Target, a Suppressor of fused-like domain-containing protein from Bacillales: MSNQEVSPSGIPIYHHEAKERDIDFAVGDEAAIQRITTHVEQHIGPVTNVFHELVSDRVHLDILLVPPTPRRNYYTLVTCGMSNLPMTVPEGAENFRYAELMLCLPPSWAVTEEAFRKEEHYWPVRMLKTLARLPHDYGTWLYHAHTIPNGDPAQPYARSTKLAGMLVELPTIVDDPHAFFTLNMEPGKAVHFFTLIPLYAEEMNLKLTQGTEALLEKLAQAGVNELVQPDRKNVAKKKWFGLF

Starting nanobody (VHH): QVQLVETGGGLVQPGGSLRLSCTASGFRFRTFTMNWVRQAPGKGLEWLSGIIGTPSFAYYADSVKGRFTISRDNAKNTLYLQMNSLQPDDTAVYFCAKRGDLEGGPTILQLLDIWGQGTQVTVSS

The predicted pose of the binder on its target:
């Protein structure tokens, strides 16, 4: 039986079953790590910390940290290792087989390993790691305008926020997003750097009920970008007519 | 009233160039990824190129990379395909298509929900 669902607006919702794969041990590729790190440093800034995984399933993942500067007053977090395996993409979309994920945090965010023992500080890193594995674990892909709820039903990432899902977008607040978005690793292997934008459950439902255009338009009008703001305006909330 | 209308096709000699246009109406053009697809005589549909709306980012099938350039003018709701170094096997009907809301499928073509009528390009001596 197909897992095809249709939203209230009539837009089909395509579900993939988790793909069963042979278990592969993930090892770091030193050359790929260096190429990704260099790309981040060229376009964003010096990588001062790397959050290493001691044990990895399927892909070996590091998180590269670029600290705030006066000119770029935010942290930038970039995965390094998701692109060691190809995603399962539709035929014709082979250019998008390899990706890394990123997001930005306010300069006040606690980004130390000690702070990351608390979920209120850690959930962005946890979600970068979780979503970097998702395409490989389920035999699918992440691509522009995809939304991924945090579970079914979607649950907040931490007690400190009601954000409960992610939108895959292009980076917009780096200096030259076009130059940053694609790293040509070698012939036949381009790595694309997608950003994650946390969403509220109502915002993900807006896409399901009114389509992708409605969500992206409202986010753009509100100035929502890759800088995580745990208390940002929910663009899908109903006005006073809903009372409450 | 969502509509895509392609123009600019025609007859061209091998090695020549053509520029195709696609005028869009009935939706917020700047929001959506737009695509070019072709169908050669007796063949299936072949996705060629896409361009994400904002910020714009272009991407290409290997078969046309380096020869074709996709671009868009969001103020005019117009998508373009500049085709250079055309060869006889580029002969096809060329379609403009809009990405819809589907997130997956066996082919990228299944992600495209609105199509134009197509414009004929013939590359012949």
């Amino acid at each position: 039986m197909s897992n095809q669902e249709v939203s209230p607006s009539g837009i089909p919702i395509y579900h993939h079953e988790a793909k069963e794969r042979d278990i592969d041990f993930a090892v770091g590729d030193e050359a790929a790590i260096q190429r990704i790190t260099t790309h981040v440093e060229q376009h964003i800034g010096p990588v001062t910390n790397v959050f290493h995984e001691l044990v990895s399933d399927r892909v070996h993942l590091d998180i590269l940290l670029v600290p705030p500067t006066p000119r770029r007053n935010y942290y930038t977090l970039v995965t390094c290792g998701m692109s060691n395996l190809p995603m399962t993409v539709p035929e014709g979309a082979e250019n998008f087989r390899y990706a890394e994920l990123m997001l930005c945090l306010p300069p006040s965010w606690a980004v130390t390993e000690e702070a990351f023992r608390k979920e209120e500080h850690y959930w962005p890193v946890r979600m970068l790691k979780t979503l970097a594995r998702l395409p490989h674990d389920y035999g699918t892909w992440l691509y522009h305008a995809h939304t991924i709820p945090n579970g079914d039903p979607a649950q907040p990432y931490a007690r400190s926020t009601k954000l409960a899902g992610m939108l895959v977008e292009l980076p917009t607040i780096v200096d030259d997003p076009h130059a940053f978005f694609t790293l040509n690793m070698e012939p036949g292997k381009a790595v694309h750097f997608f950003t994650l934008i946390p969403l509220y459950a109502e915002e993900m439902n807006l896409k399901l009920t009114q389509g992708t255009e409605a969500l992206l338009e409202k986010l753009a009008q509100a100035g929502v970008n890759e800088l995580v703001q745990p208390d940002r305006k929910n663009v899908a909330k109903k006005k006073w007519f809903g009372l409450f | 009233q969502v509509q895509l209308v392609e123009t600019g096709g025609g007859l061209v000699q091998p090695g020549g160039s053509l520029r195709l246009s696609c005028t869009a109406s009935g939706f917020r053009f700047r929001t959506f990824t737009m695509n070019w697809v072709r169908q050669a005589p007796g063949k299936g549909l072949e996705w060629l190129s896409g361009i994400i709306g904002t910020p714009s980012f272009a991407y290409y099938a290997d078969s046309v990379k380096g020869r074709f350039t996709i671009s868009r003018d969001n103020a005019k709701n117009t998508l373009y395909l500049q085709m250079n170094s055309l060869q006889p096997d580029d002969t096809a009907v060329y379609f403009c298509a809009k990405r819809g809301d589907l997130e997956g499928g066996p082919t990228i073509l299944q992600l495209l929900d609105i199509w134009g009528q197509g414009t004929q390009v013939t590359v012949s001596s």

The nanobody meets the site with all three binding loops. CDR1 lies against a target helix carrying Glu213, Leu216 and Glu217. CDR2 covers a largely hydrophobic patch around target Leu170 and Phe181, while CDR3 reaches target Thr212, the strand at His146 and the loop at Glu91. Numbering is sequential along each chain and follows no antibody scheme.

Every structure and outcome here comes from a computational prediction, and none has been measured in a lab.

## G105D

What happens when Gly105 in CDR3 becomes aspartate?

Result: G105D is predicted to destabilize the complex severely. Gly105 only grazes target Tyr14 and Pro90, yet with aspartate the nanobody cannot be placed reliably. The loop may need glycine's flexibility, or lack room for a charged side chain. The starting design remains the running best.

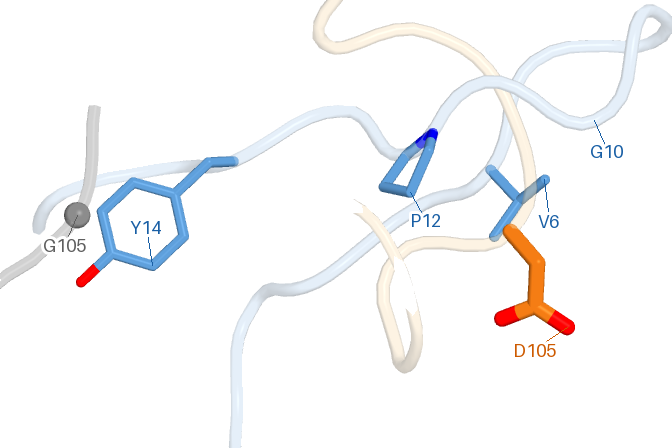
G105D laid onto the earlier design's pose, with the old residue gray, the new one orange, and target Val6, Gly10, Pro12 and Tyr14 blue. The close-ups each come from a single predicted structure, whose polar contacts are dashed; a bond that most other predictions lack is treated as absent in the text.

## F57L

How does leucine compare with Phe57 in CDR2?

Result: Predicted affinity is lower with F57L, so phenylalanine stays. The ring rests against target Phe181, Thr182 and His192. Leucine keeps Phe181 but trades the other two for target Leu170 and His178. A broad aromatic face probably fills this spot better than a smaller, branched side chain.

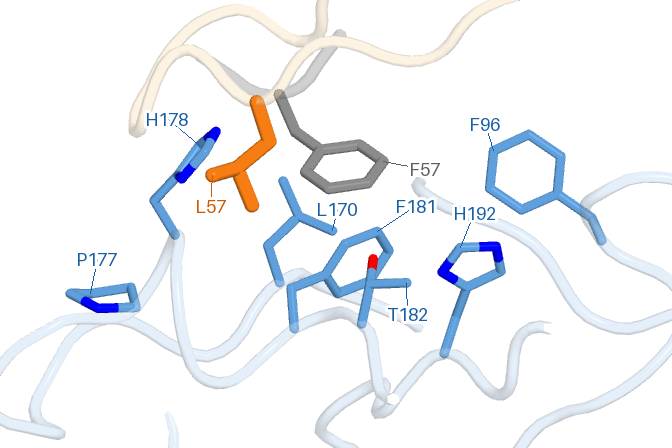
F57L among target Leu170, His178, Phe181, Thr182 and His192.

## D101T

What does threonine do in place of Asp101 in CDR3?

Result: Computed binding goes down sharply with D101T, and the edit is dropped. Asp101 touches target Ile11 and hydrogen-bonds to both the backbone and side chain of target Thr212. The variant has no dependable modelled position, which suggests that a hydroxyl cannot replace the carboxylate as an anchor.

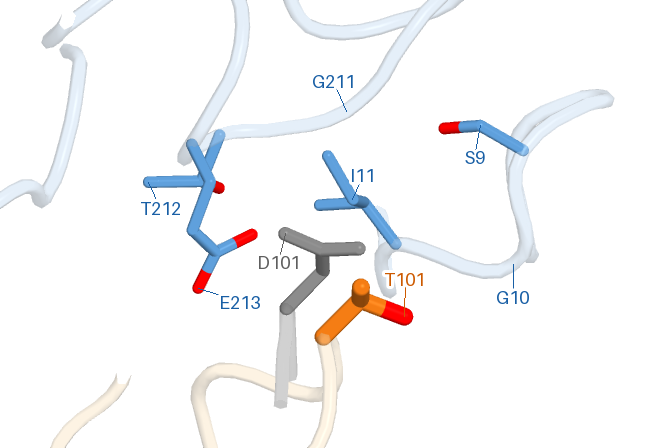
D101T near target Ile11, Gly211, Thr212 and Glu213.

## P55L

What if Pro55 in CDR2 becomes leucine?

Result: P55L is predicted to bind more tightly and becomes the running best. Proline contacts target Leu170 and Thr172. Leucine keeps Leu170, leaves Thr172 and reaches target Pro177, His178 and Phe181, plausibly burying more of the hydrophobic patch.

Contacts shift elsewhere too. Binder Thr33 gains a hydrogen bond to target Tyr143, while binder Arg99 loses one to the backbone of target His144.

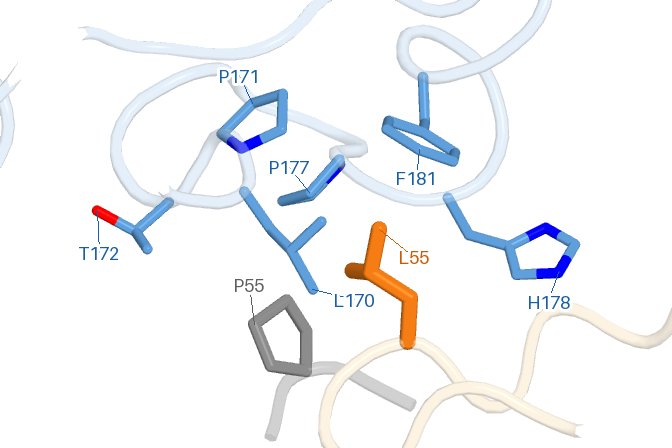
P55L beside target Leu170, Thr172, Pro177, His178 and Phe181.

## T107S

How does serine fare in place of Thr107 in CDR3?

Result: T107S leaves predicted affinity about the same and is not kept. Threonine leans on target Glu91, whereas serine, a methyl group smaller, only brushes target Pro90 and Glu91. That methyl appears to contribute little.

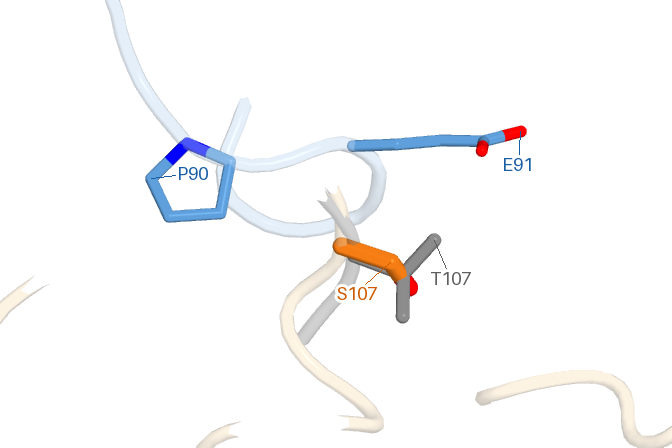
T107S next to target Pro90 and Glu91.

## T31Y

What happens when Thr31 in CDR1 becomes tyrosine?

Result: T31Y comes out ahead in the prediction and joins P55L in the running best. Threonine makes only glancing contact with target His144, Glu213 and Leu216. Tyrosine lies against target Leu216 and Glu217 and hydrogen-bonds to the latter, so the larger side chain seems to close a gap to the helix.

Elsewhere, the backbone of binder Tyr60 gains a hydrogen bond to target Asn95, and binder Arg99 meets target Trp141.

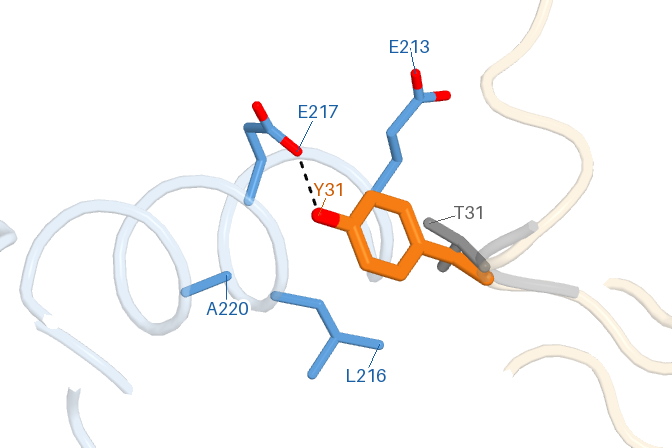
T31Y alongside target Glu213, Leu216, Glu217 and Ala220.

## T107S with Tyr31

What does serine at binder position 107 do now that Tyr31 is present?

Result: T107S again makes little difference to computed binding, and threonine stays. Contact with target Glu91 loosens as before. The bond from binder Tyr60 to target Asn95 also disappears, suggesting that it carries little weight.

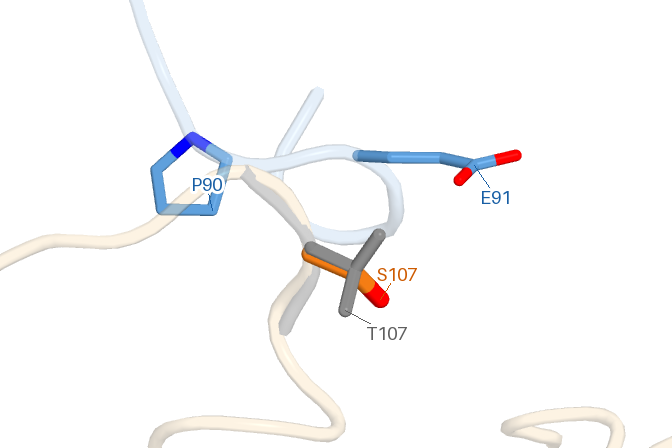
T107S with target Pro90 and Glu91.

## S56H

What if Ser56 in CDR2 becomes histidine?

Result: S56H finishes about level in the prediction and is not carried forward. Both side chains merely skim target His178, so the added ring finds nothing new to grip. Binder Tyr59 loses its hydrogen bond to target Tyr143 at no evident net cost.

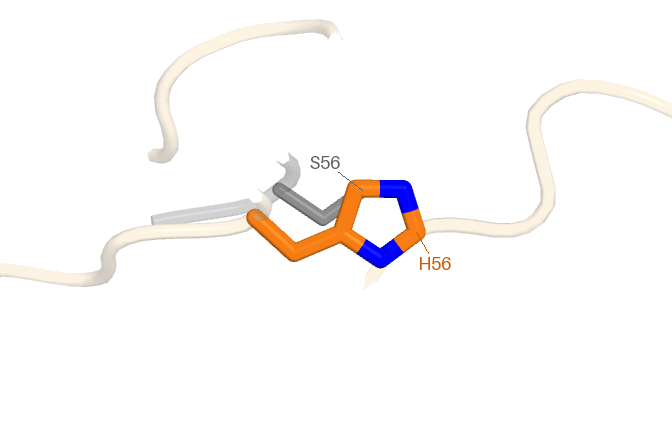
S56H, with no target residue close enough to be drawn.

## I108L

How does leucine compare with Ile108 in CDR3?

Result: Predicted affinity holds steady with I108L, and the running best keeps isoleucine. Both isomers form a backbone-to-backbone hydrogen bond with target Glu91 and sit against target Gly92. Leucine adds target Ala93, while binder Trp47 loses touch with Gly92. Either branched hydrophobic shape seems to fit.

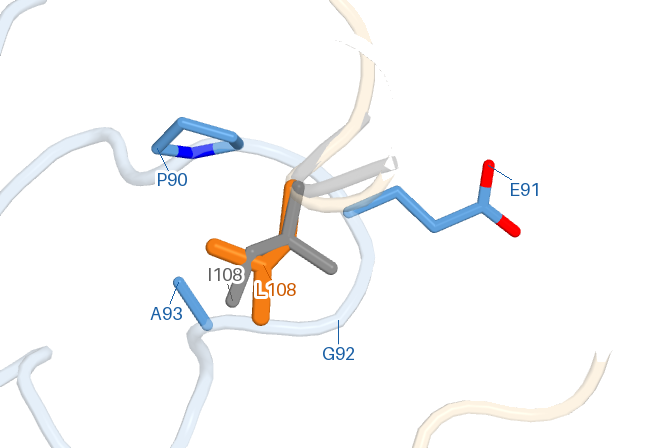
I108L beside target Pro90, Glu91, Gly92 and Ala93.

## I108M

What does methionine do at the same position?

Result: I108M is predicted to bind more weakly and is set aside. Methionine keeps the backbone bond to target Glu91 and touches target Gly92 and Ala93, just as leucine does, so its own contacts do not explain the drop. Binder Tyr60 and Arg99 lose their links to target Asn95 and Trp141, respectively. One possibility is that a flexible, unbranched side chain steadies the loop less well.

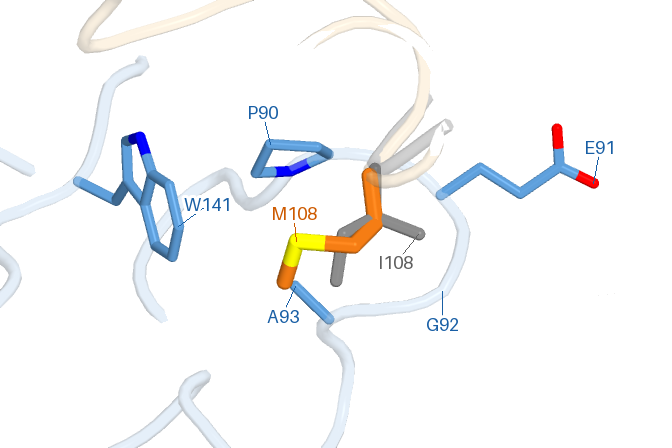
I108M near target Glu91, Gly92, Ala93 and Trp141.

## L55R

What happens when Leu55 in CDR2 becomes arginine?

Result: L55R comes out far behind in the prediction, so leucine stays. Arginine contacts target Leu170 and Thr172, and its backbone hydrogen-bonds to target His178, but it gives up leucine's contacts with target Pro177 and Phe181. Proline misses those two as well, which points to the value of covering them. Bringing a charge onto this greasy patch probably adds to the cost.

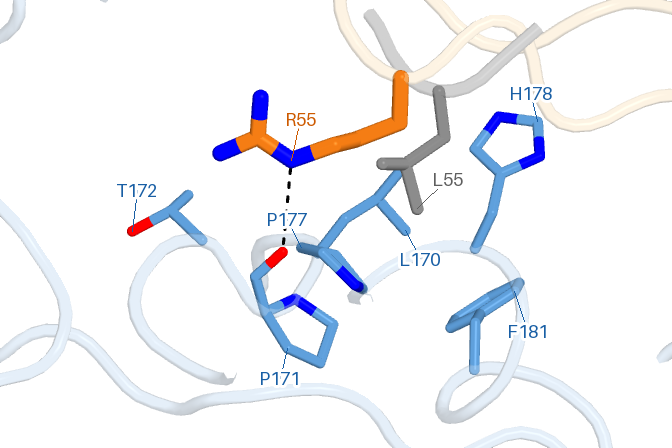
L55R among target Leu170, Thr172, Pro177, His178 and Phe181.

## Q110E

What if Gln110 in CDR3 becomes glutamate?

Result: Computed binding is essentially unchanged by Q110E, and the edit is not kept. Neither residue makes lasting contact with the target, so the new negative charge probably sits too far from the interface to matter.

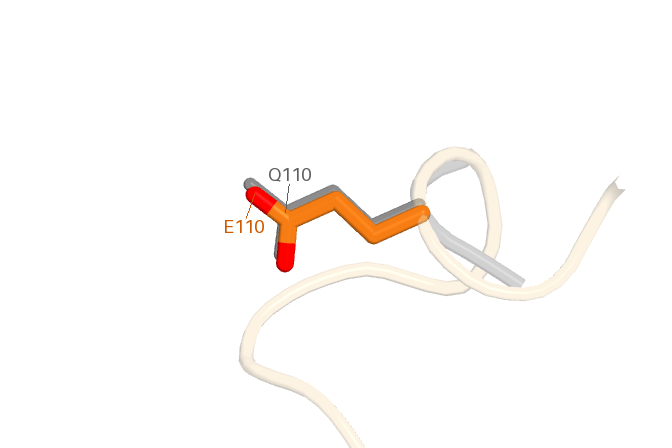
Q110E, with no target residue near enough to appear.

## I108P

How does proline fare in place of Ile108 in CDR3?

Result: I108P is predicted to destabilize the complex greatly and is dropped. Isoleucine's backbone hydrogen-bonds to that of target Glu91, whereas the proline variant yields no trustworthy binding arrangement. Proline lacks an amide hydrogen and restricts the backbone, so it likely disrupts a pairing that isoleucine, leucine and methionine all preserve.

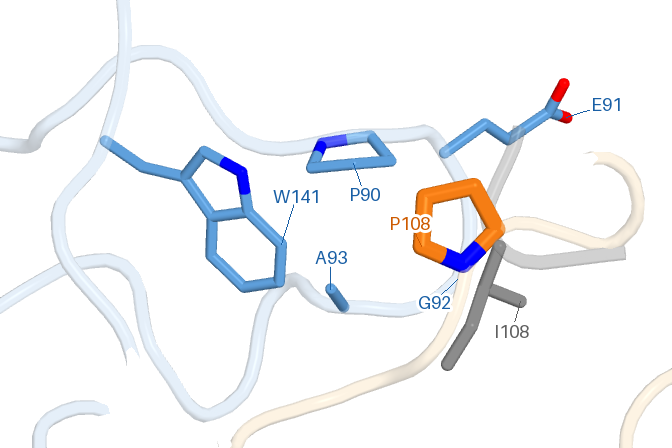
I108P laid onto the earlier design's pose, with target Glu91, Gly92, Ala93 and Trp141.

## Y31F

What does phenylalanine do in place of Tyr31 in CDR1?

Result: Y31F is predicted to bind about as tightly as the running best, which keeps tyrosine. Removing the hydroxyl removes the hydrogen bond to target Glu217, but the ring still covers target Leu216 and Glu217 and also meets Glu213. Tyrosine's advantage over threonine therefore seems to come mostly from its ring.

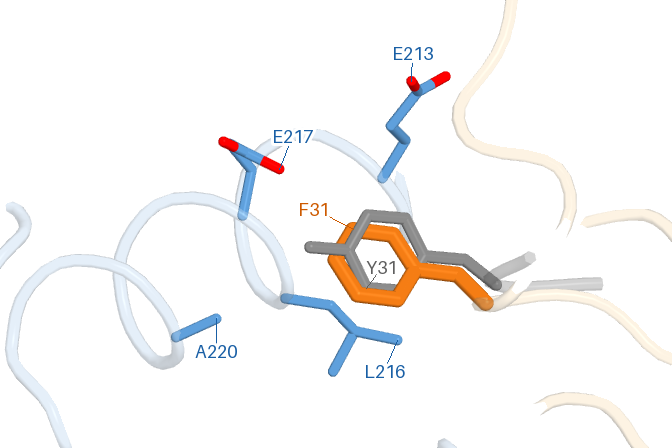
Y31F alongside target Glu213, Leu216, Glu217 and Ala220.

## E103T

What happens when Glu103 in CDR3 becomes threonine?

Result: Computed binding goes down with E103T, so glutamate stays. Glu103 forms a salt bridge with target Lys207 and a hydrogen bond to the backbone of target Thr147, while its own backbone bonds to target Trp141 and His146. Threonine still touches His146 but keeps only the bond to Trp141. It is probably too short to span these partners, and it has no charge to offer the lysine.

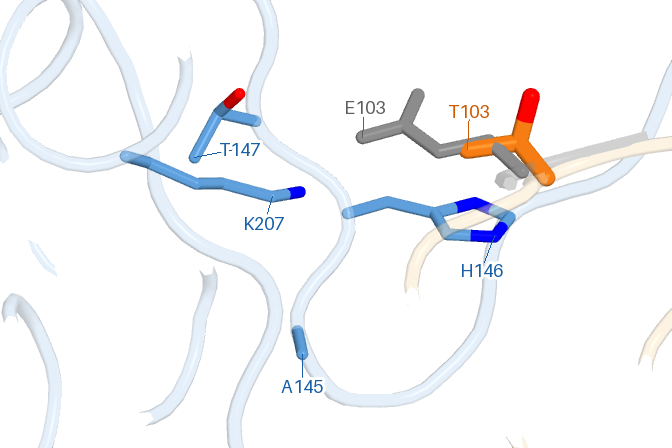
E103T near target Ala145, His146, Thr147 and Lys207.

## F32A

How does alanine compare with Phe32 in CDR1?

Result: Predicted affinity is much higher with F32A, which becomes the running best. Phenylalanine presses against target Thr212 and Glu213, while alanine touches only Glu213. Next door, binder Tyr31 gains contact with target Glu213 and Ala220, and binder Ile52 regains target His144.

Hydrogen bonds are lost too, from binder Arg28, Tyr31 and Thr33 to target Glu213, Glu217 and Tyr143, respectively. The contacts alone do not account for so large a gain. The bulky ring may crowd the helix, so that removing it lets CDR1 settle more comfortably.

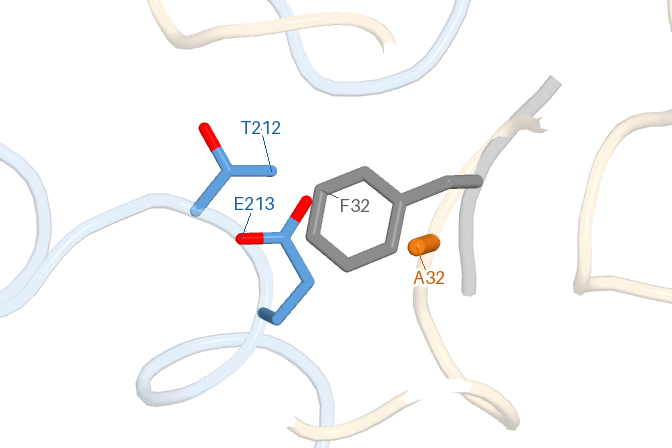
F32A beside target Thr212 and Glu213.

## The overall best design

The best design combines P55L, T31Y and F32A. It comes out far ahead of the start in the prediction, and its interface is modelled with confidence.

Final nanobody: QVQLVETGGGLVQPGGSLRLSCTASGFRFRYATMNWVRQAPGKGLEWLSGIIGTLSFAYYADSVKGRFTISRDNAKNTLYLQMNSLQPDDTAVYFCAKRGDLEGGPTILQLLDIWGQGTQVTVSS

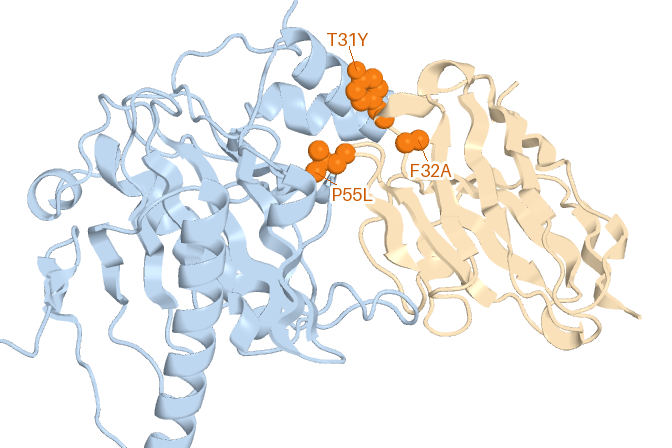
The whole final complex, with the target pale blue, the binder pale orange and the side chains from T31Y, F32A and P55L as orange spheres.

## What this target wants from a binder

In CDR1, the predictions favor an aromatic ring at position 31, lying along the target helix at Leu216 and Glu217, with a small residue beside it at 32. Tyrosine and phenylalanine perform alike at 31, though they are compared only with Phe32 present.

In CDR2, they favor hydrophobic cover for the patch around target Leu170, Pro177 and Phe181. That means leucine over proline or arginine at 55, and phenylalanine over leucine at 57.

In CDR3, they favor keeping two acidic anchors, Asp101 for target Thr212 and Glu103 for target Thr147 and Lys207. The loop also does best with glycine at 105 and isoleucine or leucine at 108, where its backbone pairs with target Glu91. The edits tried at binder positions 56, 107 and 110 make little predicted difference.

The choices most strongly disfavored are arginine at 55, threonine at 101, aspartate at 105 and proline at 108. Overall, the predictions favor a binder that covers the nonpolar patch, leaves room for the helix, and preserves the carboxylates and backbone shape of CDR3.